Student: The target is 15-oxoprostaglandin 13-reductase: MSQSTTQNRRWVLASRPHGAPVADNFRLEEQPIPTPANGQVLLRTVWLSLDPYMRGRMSDAPSYSPPVEIGAVMVGGTVSRVETSRHPDYKEGEWVLGYSGWQEYALSDGQGLVKLGDSPSHPSWALGVLGMPGFTAYMGLLDIGQPREGETLVVAAATGPVGATVGQIGKIKGCRVVGVAGGEEKCRHAVEVLGFDACIDHHADDFAEQLASACPQGIDVYYENVGGKVFDAVLPLLNTSARVPVCGLVSGYNATNLPDGPDRLPLLMGTILKKRIRMQGFIIAQDYGHRIDEFQQEMGRWVKEGKIHYREQVIEGLEAAPDALIGLLEGKNFGKVVIRVAAD

The starting binder is: LKKRIEEMEANPMFQYSLHLMLERKAYVEKALNDPKVSPKTREEAKKAQQAIKEVEEAKARADLIESFKKMDQLFDKMLILRKVDYEARNQ

Predicted structure:
Amino acid sequence: MSQSTTQNRRWVLASRPHGAPVADNFRLEEQPIPTPANGQVLLRTVWLSLDPYMRGRMSDAPSYSPPVEIGAVMVGGTVSRVETSRHPDYKEGEWVLGYSGWQEYALSDGQGLVKLGDSPSHPSWALGVLGMPGFTAYMGLLDIGQPREGETLVVAAATGPVGATVGQIGKIKGCRVVGVAGGEEKCRHAVEVLGFDACIDHHADDFAEQLASACPQGIDVYYENVGGKVFDAVLPLLNTSARVPVCGLVSGYNATNLPDGPDRLPLLMGTILKKRIRMQGFIIAQDYGHRIDEFQQEMGRWVKEGKIHYREQVIEGLEAAPDALIGLLEGKNFGKVVIRVAAD
Amino acid sequence: LKKRIEEMEANPMFQYSLHLMLERKAYVEKALNDPKVSPKTREEAKKAQQAIKEVEEAKARADLIESFKKMDQLFDKMLILRKVDYEARNQ
Repeated sequence: MSQSTTQNRRWVLASRPHGAPVADNFRLEEQPIPTPANGQVLLRTVWLSLDPYMRGRMSDAPSYSPPVEIGAVMVGGTVSRVETSRHPDYKEGEWVLGYSGWQEYALSDGQGLVKLGDSPSHPSWALGVLGMPGFTAYMGLLDIGQPREGETLVVAAATGPVGATVGQIGKIKGCRVVGVAGGEEKCRHAVEVLGFDACIDHHADDFAEQLASACPQGIDVYYENVGGKVFDAVLPLLNTSARVPVCGLVSGYNATNLPDGPDRLPLLMGTILKKRIRMQGFIIAQDYGHRIDEFQQEMGRWVKEGKIHYREQVIEGLEAAPDALIGLLEGKNFGKVVIRVAAD
Repeated sequence: LKKRIEEMEANPMFQYSLHLMLERKAYVEKALNDPKVSPKTREEAKKAQQAIKEVEEAKARADLIESFKKMDQLFDKMLILRKVDYEARNQ
């Protein structure tokens, strides 16, 4: 029996989750590998990015992106090779960054693709440190956070793709960097490998006290990529003129209701007023896309010089993608989660 | 020489934004063809469709940031109205 290469596996949205996704929200389907028409390429997915934003795309709630329709392929950034080309600007064997979603093969007319060349050394890095997560970390921290030597920077998800990059840039800029992560192994990695000055386990019963002790001079920059109880512990420690780039609120992705407990909005607004805090959200492509060259030059140099360490969590096989996303949303990732969909 | 267009096409943030625009275009077209959308939702979908057309035209001009911002705002408004229409249809 020969292993067929005529079938294209794809994950579709089977139903919309309430709270955290479950396996039954996804359905694995097979269909024939499509044939490119004139002006098209057939892409073979090698790397699939998993990202927290995908949970929001499974909901029909308002967003800056359309919801994934029931029965449609799940969305996602991909690094692919051109398998067959009927497009004048692409040739077989080229590596491209694109958005094929959770499938082994996809057709493209070239729109939404970026060429990565014939032999990139680390093609999956286009989904991480040299891609959107790295750019998000870079611009949010440097343009909004504006860290200065001697200041204290706090960042959550310290071993995730954004948080790890934020903290290491903070060290490059001469900050005291305090991470927040889940578990002893991640906290040790942040300190010993990433060079953070401390990293606090958010599972600790005395998390807020430990964070305060790690920030004896208060907090000048807080990179908001989680929200929830981390922000609650950060808020009283913010210094006068603190900056809070708001990148994401991962703790809220699975929520179905407003959080329980007292309304903290009056406290927040009062703190912003009293401390003259700058809190600013951003959408990386819309707000900073024109500055991509600045990032590519400086981050590329930092990575080449060994000043930025990058960890991938590689998961083998497209079939693992739903469980990997579920785990990512629970904070179980250690590094940037990528799915290896196929061999190079 | 089309050096500026080539620079934008090599920009991964431009290509991401273009991909997002194409997803929004397909969604808006589906909404316009849905006989169950309210007149108010249809009106906002037409506005979103026009904003997407402006982004397509702006690819040859220097005003892409404002065109994408307008598209974002109108698309979000249309999604809110379509969710209301869906909830009314299902009780």

Tutor: All structures and outcomes here are computed predictions, unverified by measurement.

Student: Is the mutant with glutamate in place of the binder's Lys83 a downgrade from the start?

Tutor: No, a large predicted upgrade, and it becomes the running best. Lys83 forms a salt bridge with the target's Asp60, whereas glutamate rests against the target's Pro62. The binder shifts, bringing its Leu64 against the target's His290 and its Phe68 against Ala285 and Gly289. This new seating probably outweighs the lost bridge.

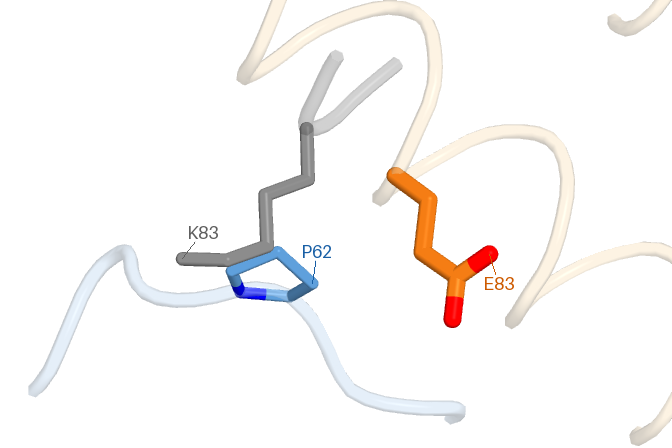
Glutamate in place of Lys83 near the target's Pro62, with the old side chain gray, the new orange and target residues blue. In every panel, a dashed line is a polar contact in that particular model; the discussion ignores those that don't recur across predictions.

Student: Does glutamine in place of the binder's Ser17 make binding worse?

Tutor: Yes, far worse in the prediction. Serine only grazes the target's Ala285 and Gln286. Glutamine presses against Ala285, but the binder's Phe68 loses its contact there, and its Leu18 and Leu64 lose theirs with the target's Gln111 and His290. There may be room only for a small side chain.

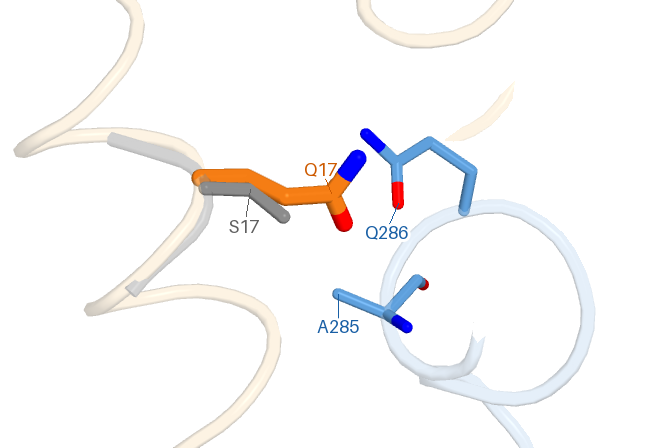
Glutamine in place of Ser17, with the target's Ala285 and Gln286.

Student: How would you rate tyrosine in place of the binder's Met71?

Tutor: Very harmful, most likely. Methionine brushes the target's Gln286, while tyrosine finds no steady partner. The binder's Leu64 and Ile65 leave the target's His290, and its Phe68 leaves Ala285. Perhaps the stiff ring unsettles the helix carrying them.

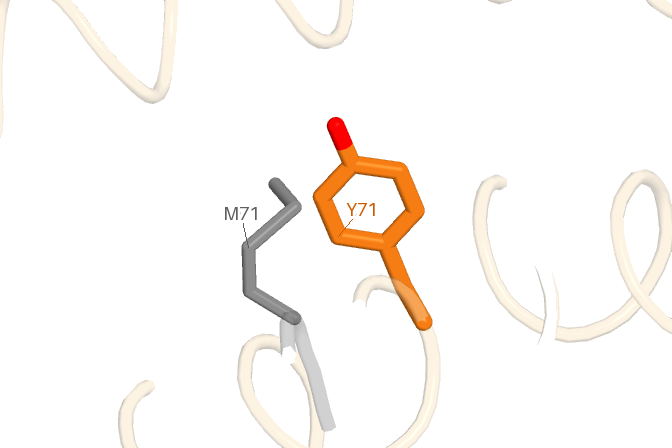
Tyrosine in place of Met71, with no target residue near enough to show.

Student: Does isoleucine in place of the binder's Leu18 sacrifice binding strength?

Tutor: Yes, a great deal of predicted strength. Both lie against the target's Gln111, so the local contact doesn't explain it. Despite new contacts elsewhere, the binder's Leu64 and Phe68 come away from the target's His290, Ala285 and Gly289. Isoleucine branches close to the backbone, which may suit this helix less well.

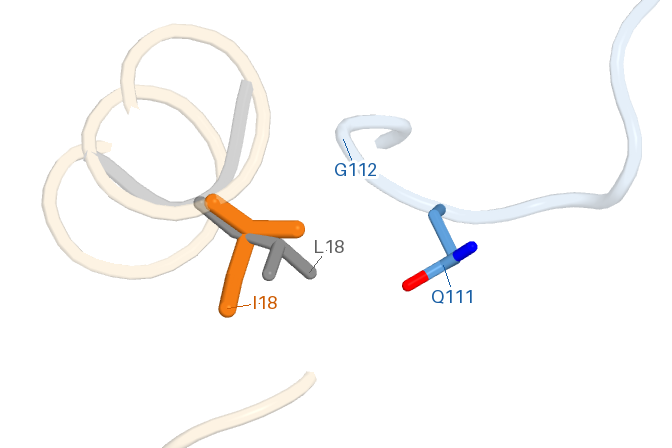
Isoleucine in place of Leu18, with the target's Gln111 and Gly112.

Student: With glutamine in place of the binder's Glu23, is binding tighter than in the running best?

Tutor: No, it is predicted to be far weaker. Glu23 makes a salt bridge with the target's Arg57, and the mutant has no reliable pose from which to read contacts. Glutamine keeps the shape but drops the charge, suggesting that the charge anchors the binder.

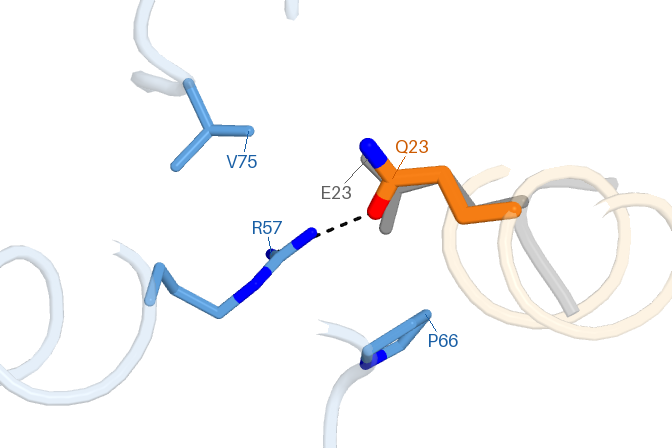
Glutamine in place of Glu23, with the target's Arg57, Pro66 and Val75.

Student: Which way does asparagine in place of the binder's Phe75 push binding?

Tutor: Upward, by prediction, so this mutation joins Glu83 in the running best. Phenylalanine lies against the target's Tyr64 and Gln286, and asparagine keeps only Tyr64. The binder's Asp72 now hydrogen-bonds to Gln286, and its Arg82 to the backbone of the target's Ser63. Removing the ring may let polar partners approach.

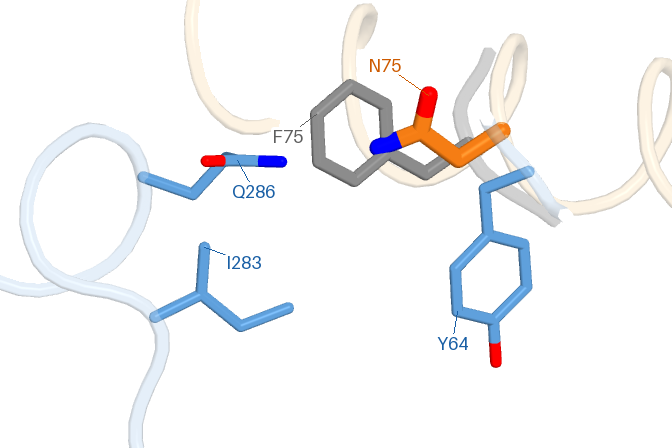
Asparagine in place of Phe75, with the target's Tyr64, Ile283 and Gln286.

Student: Should lysine in place of the binder's Arg24 count as a downgrade?

Tutor: No, essentially a lateral move in the prediction, so arginine stays. Lysine gives up arginine's hydrogen bond to the target's Ser65 but still leans on Pro66. That bond seems dispensable.

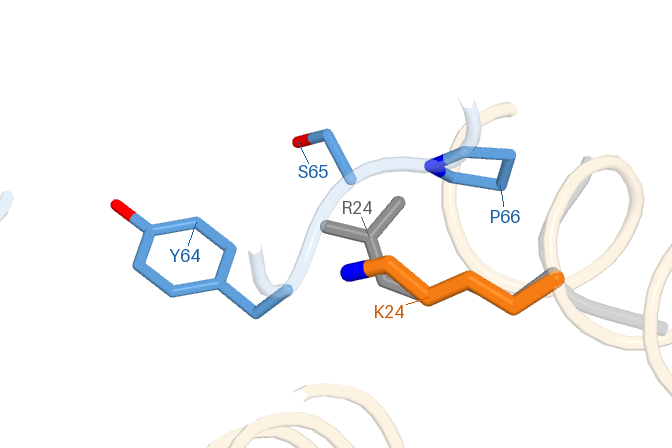
Lysine in place of Arg24, with the target's Tyr64, Ser65 and Pro66.

Student: Is the mutant with glutamine in place of the binder's Glu83 worse at binding?

Tutor: No, they're predicted to be comparable, and glutamate stays. Both rest on the target's Pro62. The earlier gain therefore probably owes more to replacing lysine than to adding negative charge.

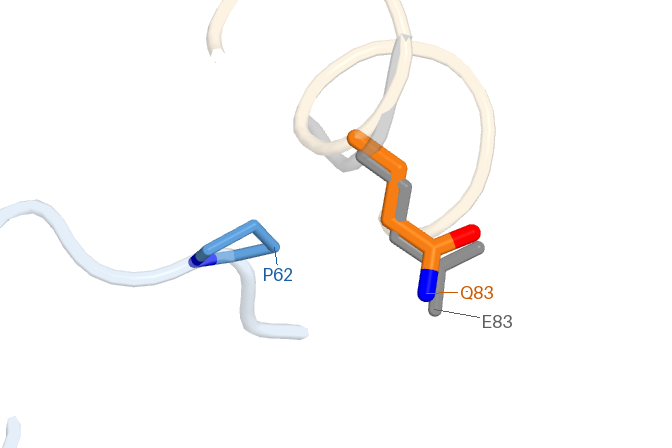
Glutamine in place of Glu83, with the target's Pro62.

Student: How does phenylalanine in place of the binder's Tyr16 rate?

Tutor: Neutral, most likely, and it isn't kept. Either ring sits against the target's Tyr99 and Met132, so the hydroxyl appears unnecessary. Elsewhere, the binder's Tyr86 gains contact with the target's Ala61, while its Asp72 loses the hydrogen bond to Gln286.

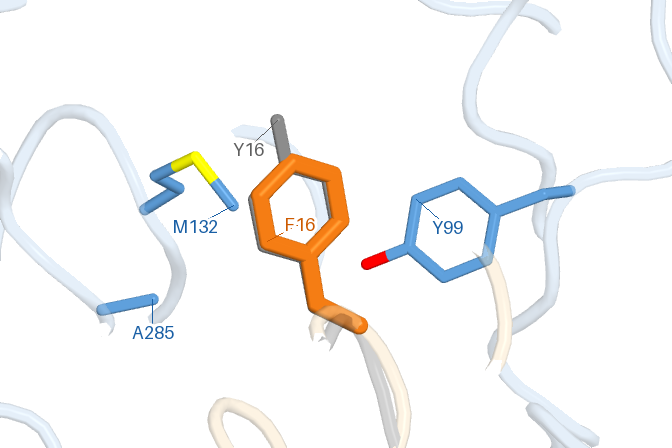
Phenylalanine in place of Tyr16, with the target's Tyr99, Met132 and Ala285.

Student: Does leucine in place of the binder's Phe68 cost binding strength?

Tutor: No, predicted strength is preserved, though phenylalanine stays. Leucine covers the same target residues, Ala285, Gln286 and Gly289. Nonpolar bulk seems sufficient here, aromatic or otherwise.

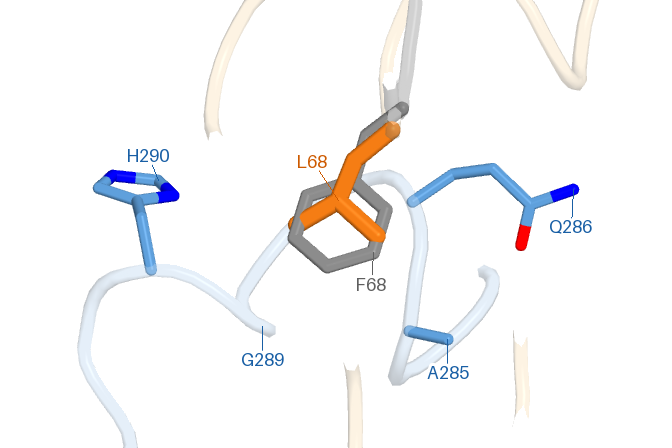
Leucine in place of Phe68, with the target's Ala285, Gln286, Gly289 and His290.

Student: Does the mutant with aspartate in place of the binder's Glu9 bind more tightly?

Tutor: No, about as tightly in the prediction, so Glu9 remains. Glutamate skims the target's Leu113, and aspartate skims Leu113 and Val114. Shortening so peripheral a side chain presumably changes little.

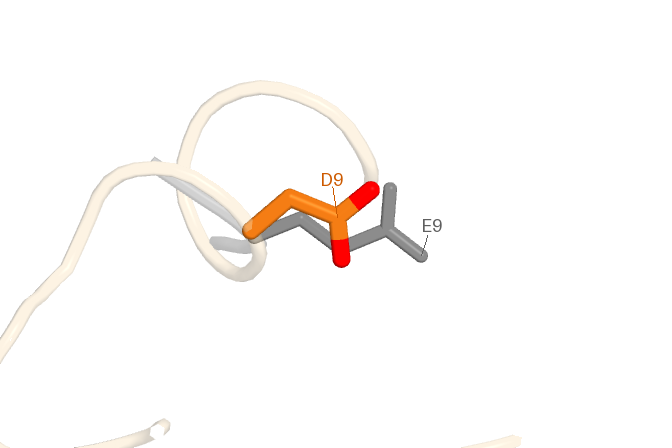
Aspartate in place of Glu9, with no target residue close enough to appear.

Student: In which direction does glutamine in place of the binder's Asn75 move binding?

Tutor: Nowhere; predicted binding stays put, and asparagine is retained. Glutamine keeps the contact with the target's Tyr64 and adds a hydrogen bond to Gln286. However, the binder's Asp72, Arg24 and Arg82 lose hydrogen bonds to the target's Gln286, Ser65 and Ser63, respectively. The changes may cancel out.

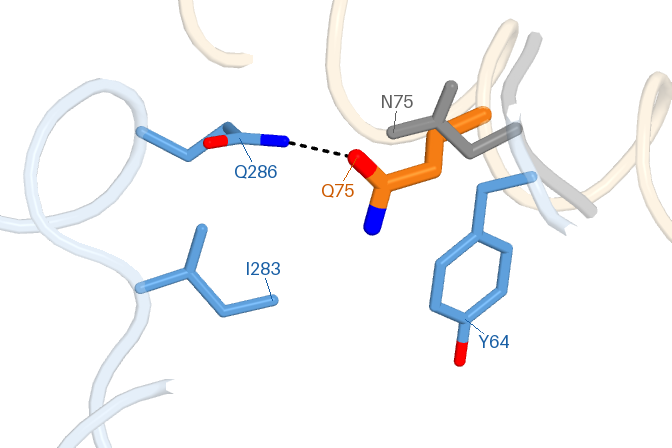
Glutamine in place of Asn75, with the target's Tyr64, Ile283 and Gln286.

Student: Is lysine in place of the binder's Glu23 a step down from the running best?

Tutor: Yes, a predicted downgrade. The salt bridge to the target's Arg57 disappears, and lysine merely grazes Pro66. The binder's Lys30 also loses its bridge to the target's Glu69, and its Arg24 and Asp72 lose hydrogen bonds. Like the glutamine result, this suggests that Arg57 needs an acidic partner.

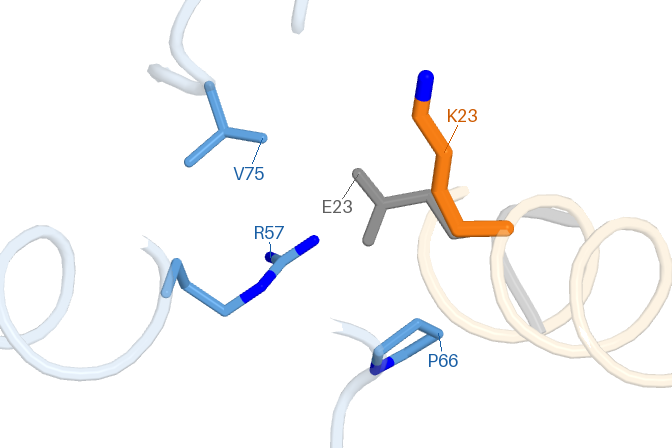
Lysine in place of Glu23, with the target's Arg57, Pro66 and Val75.

Student: Is binding worse with glutamate in place of the binder's Leu18?

Tutor: Yes, it's predicted to be worse. Glutamate keeps leucine's contact with the target's Gln111 and adds a hydrogen bond to it. But the binder's Arg24 lets go of the target's Ser65 and Pro66, and its Lys30 of Glu69. Since isoleucine also loses distant contacts, leucine's particular shape may help seat the helix.

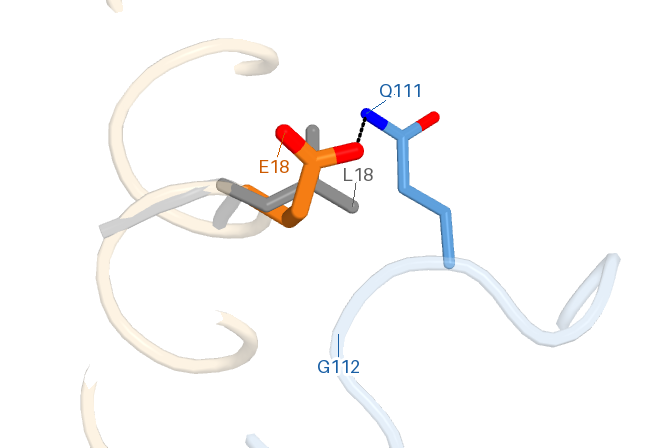
Glutamate in place of Leu18, with the target's Gln111 and Gly112.

Student: Which design comes out best overall?

Tutor: The one with glutamate in place of Lys83 and asparagine in place of Phe75, predicted to bind far better than the start: LKKRIEEMEANPMFQYSLHLMLERKAYVEKALNDPKVSPKTREEAKKAQQAIKEVEEAKARADLIESFKKMDQLNDKMLILREVDYEARNQ

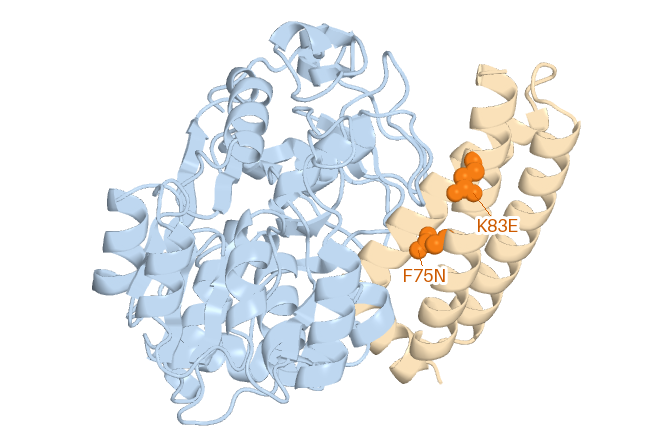
The final complex, target pale blue and binder pale orange, with the side chains of Asn75 and Glu83 as orange spheres.

Student: What does this target want from a binder?

Tutor: On one binder helix, the predictions favor an acid at 23 facing the target's Arg57, leucine at 18 against Gln111, an aromatic ring at 16 against Tyr99 and Met132, and a small residue at 17. The binder's Met13, Gln15 and Tyr27 also make extensive modelled contacts, but are untested.

On the other contacting helix, they favor a large nonpolar residue at 68 over the target's Ala285 and Gly289, an amide at 75 beside Tyr64, and glutamate or glutamine at 83 against Pro62. All three large losses with a readable pose separate the binder's Leu64 from the target's His290 and its Phe68 from Ala285, so that patch looks worth preserving.

They disfavor glutamine at binder position 17, isoleucine or glutamate at 18, loss of the acid at 23, tyrosine at 71, phenylalanine at 75 and lysine at 83. An extra hydrogen bond need not improve predicted binding when contacts elsewhere are lost.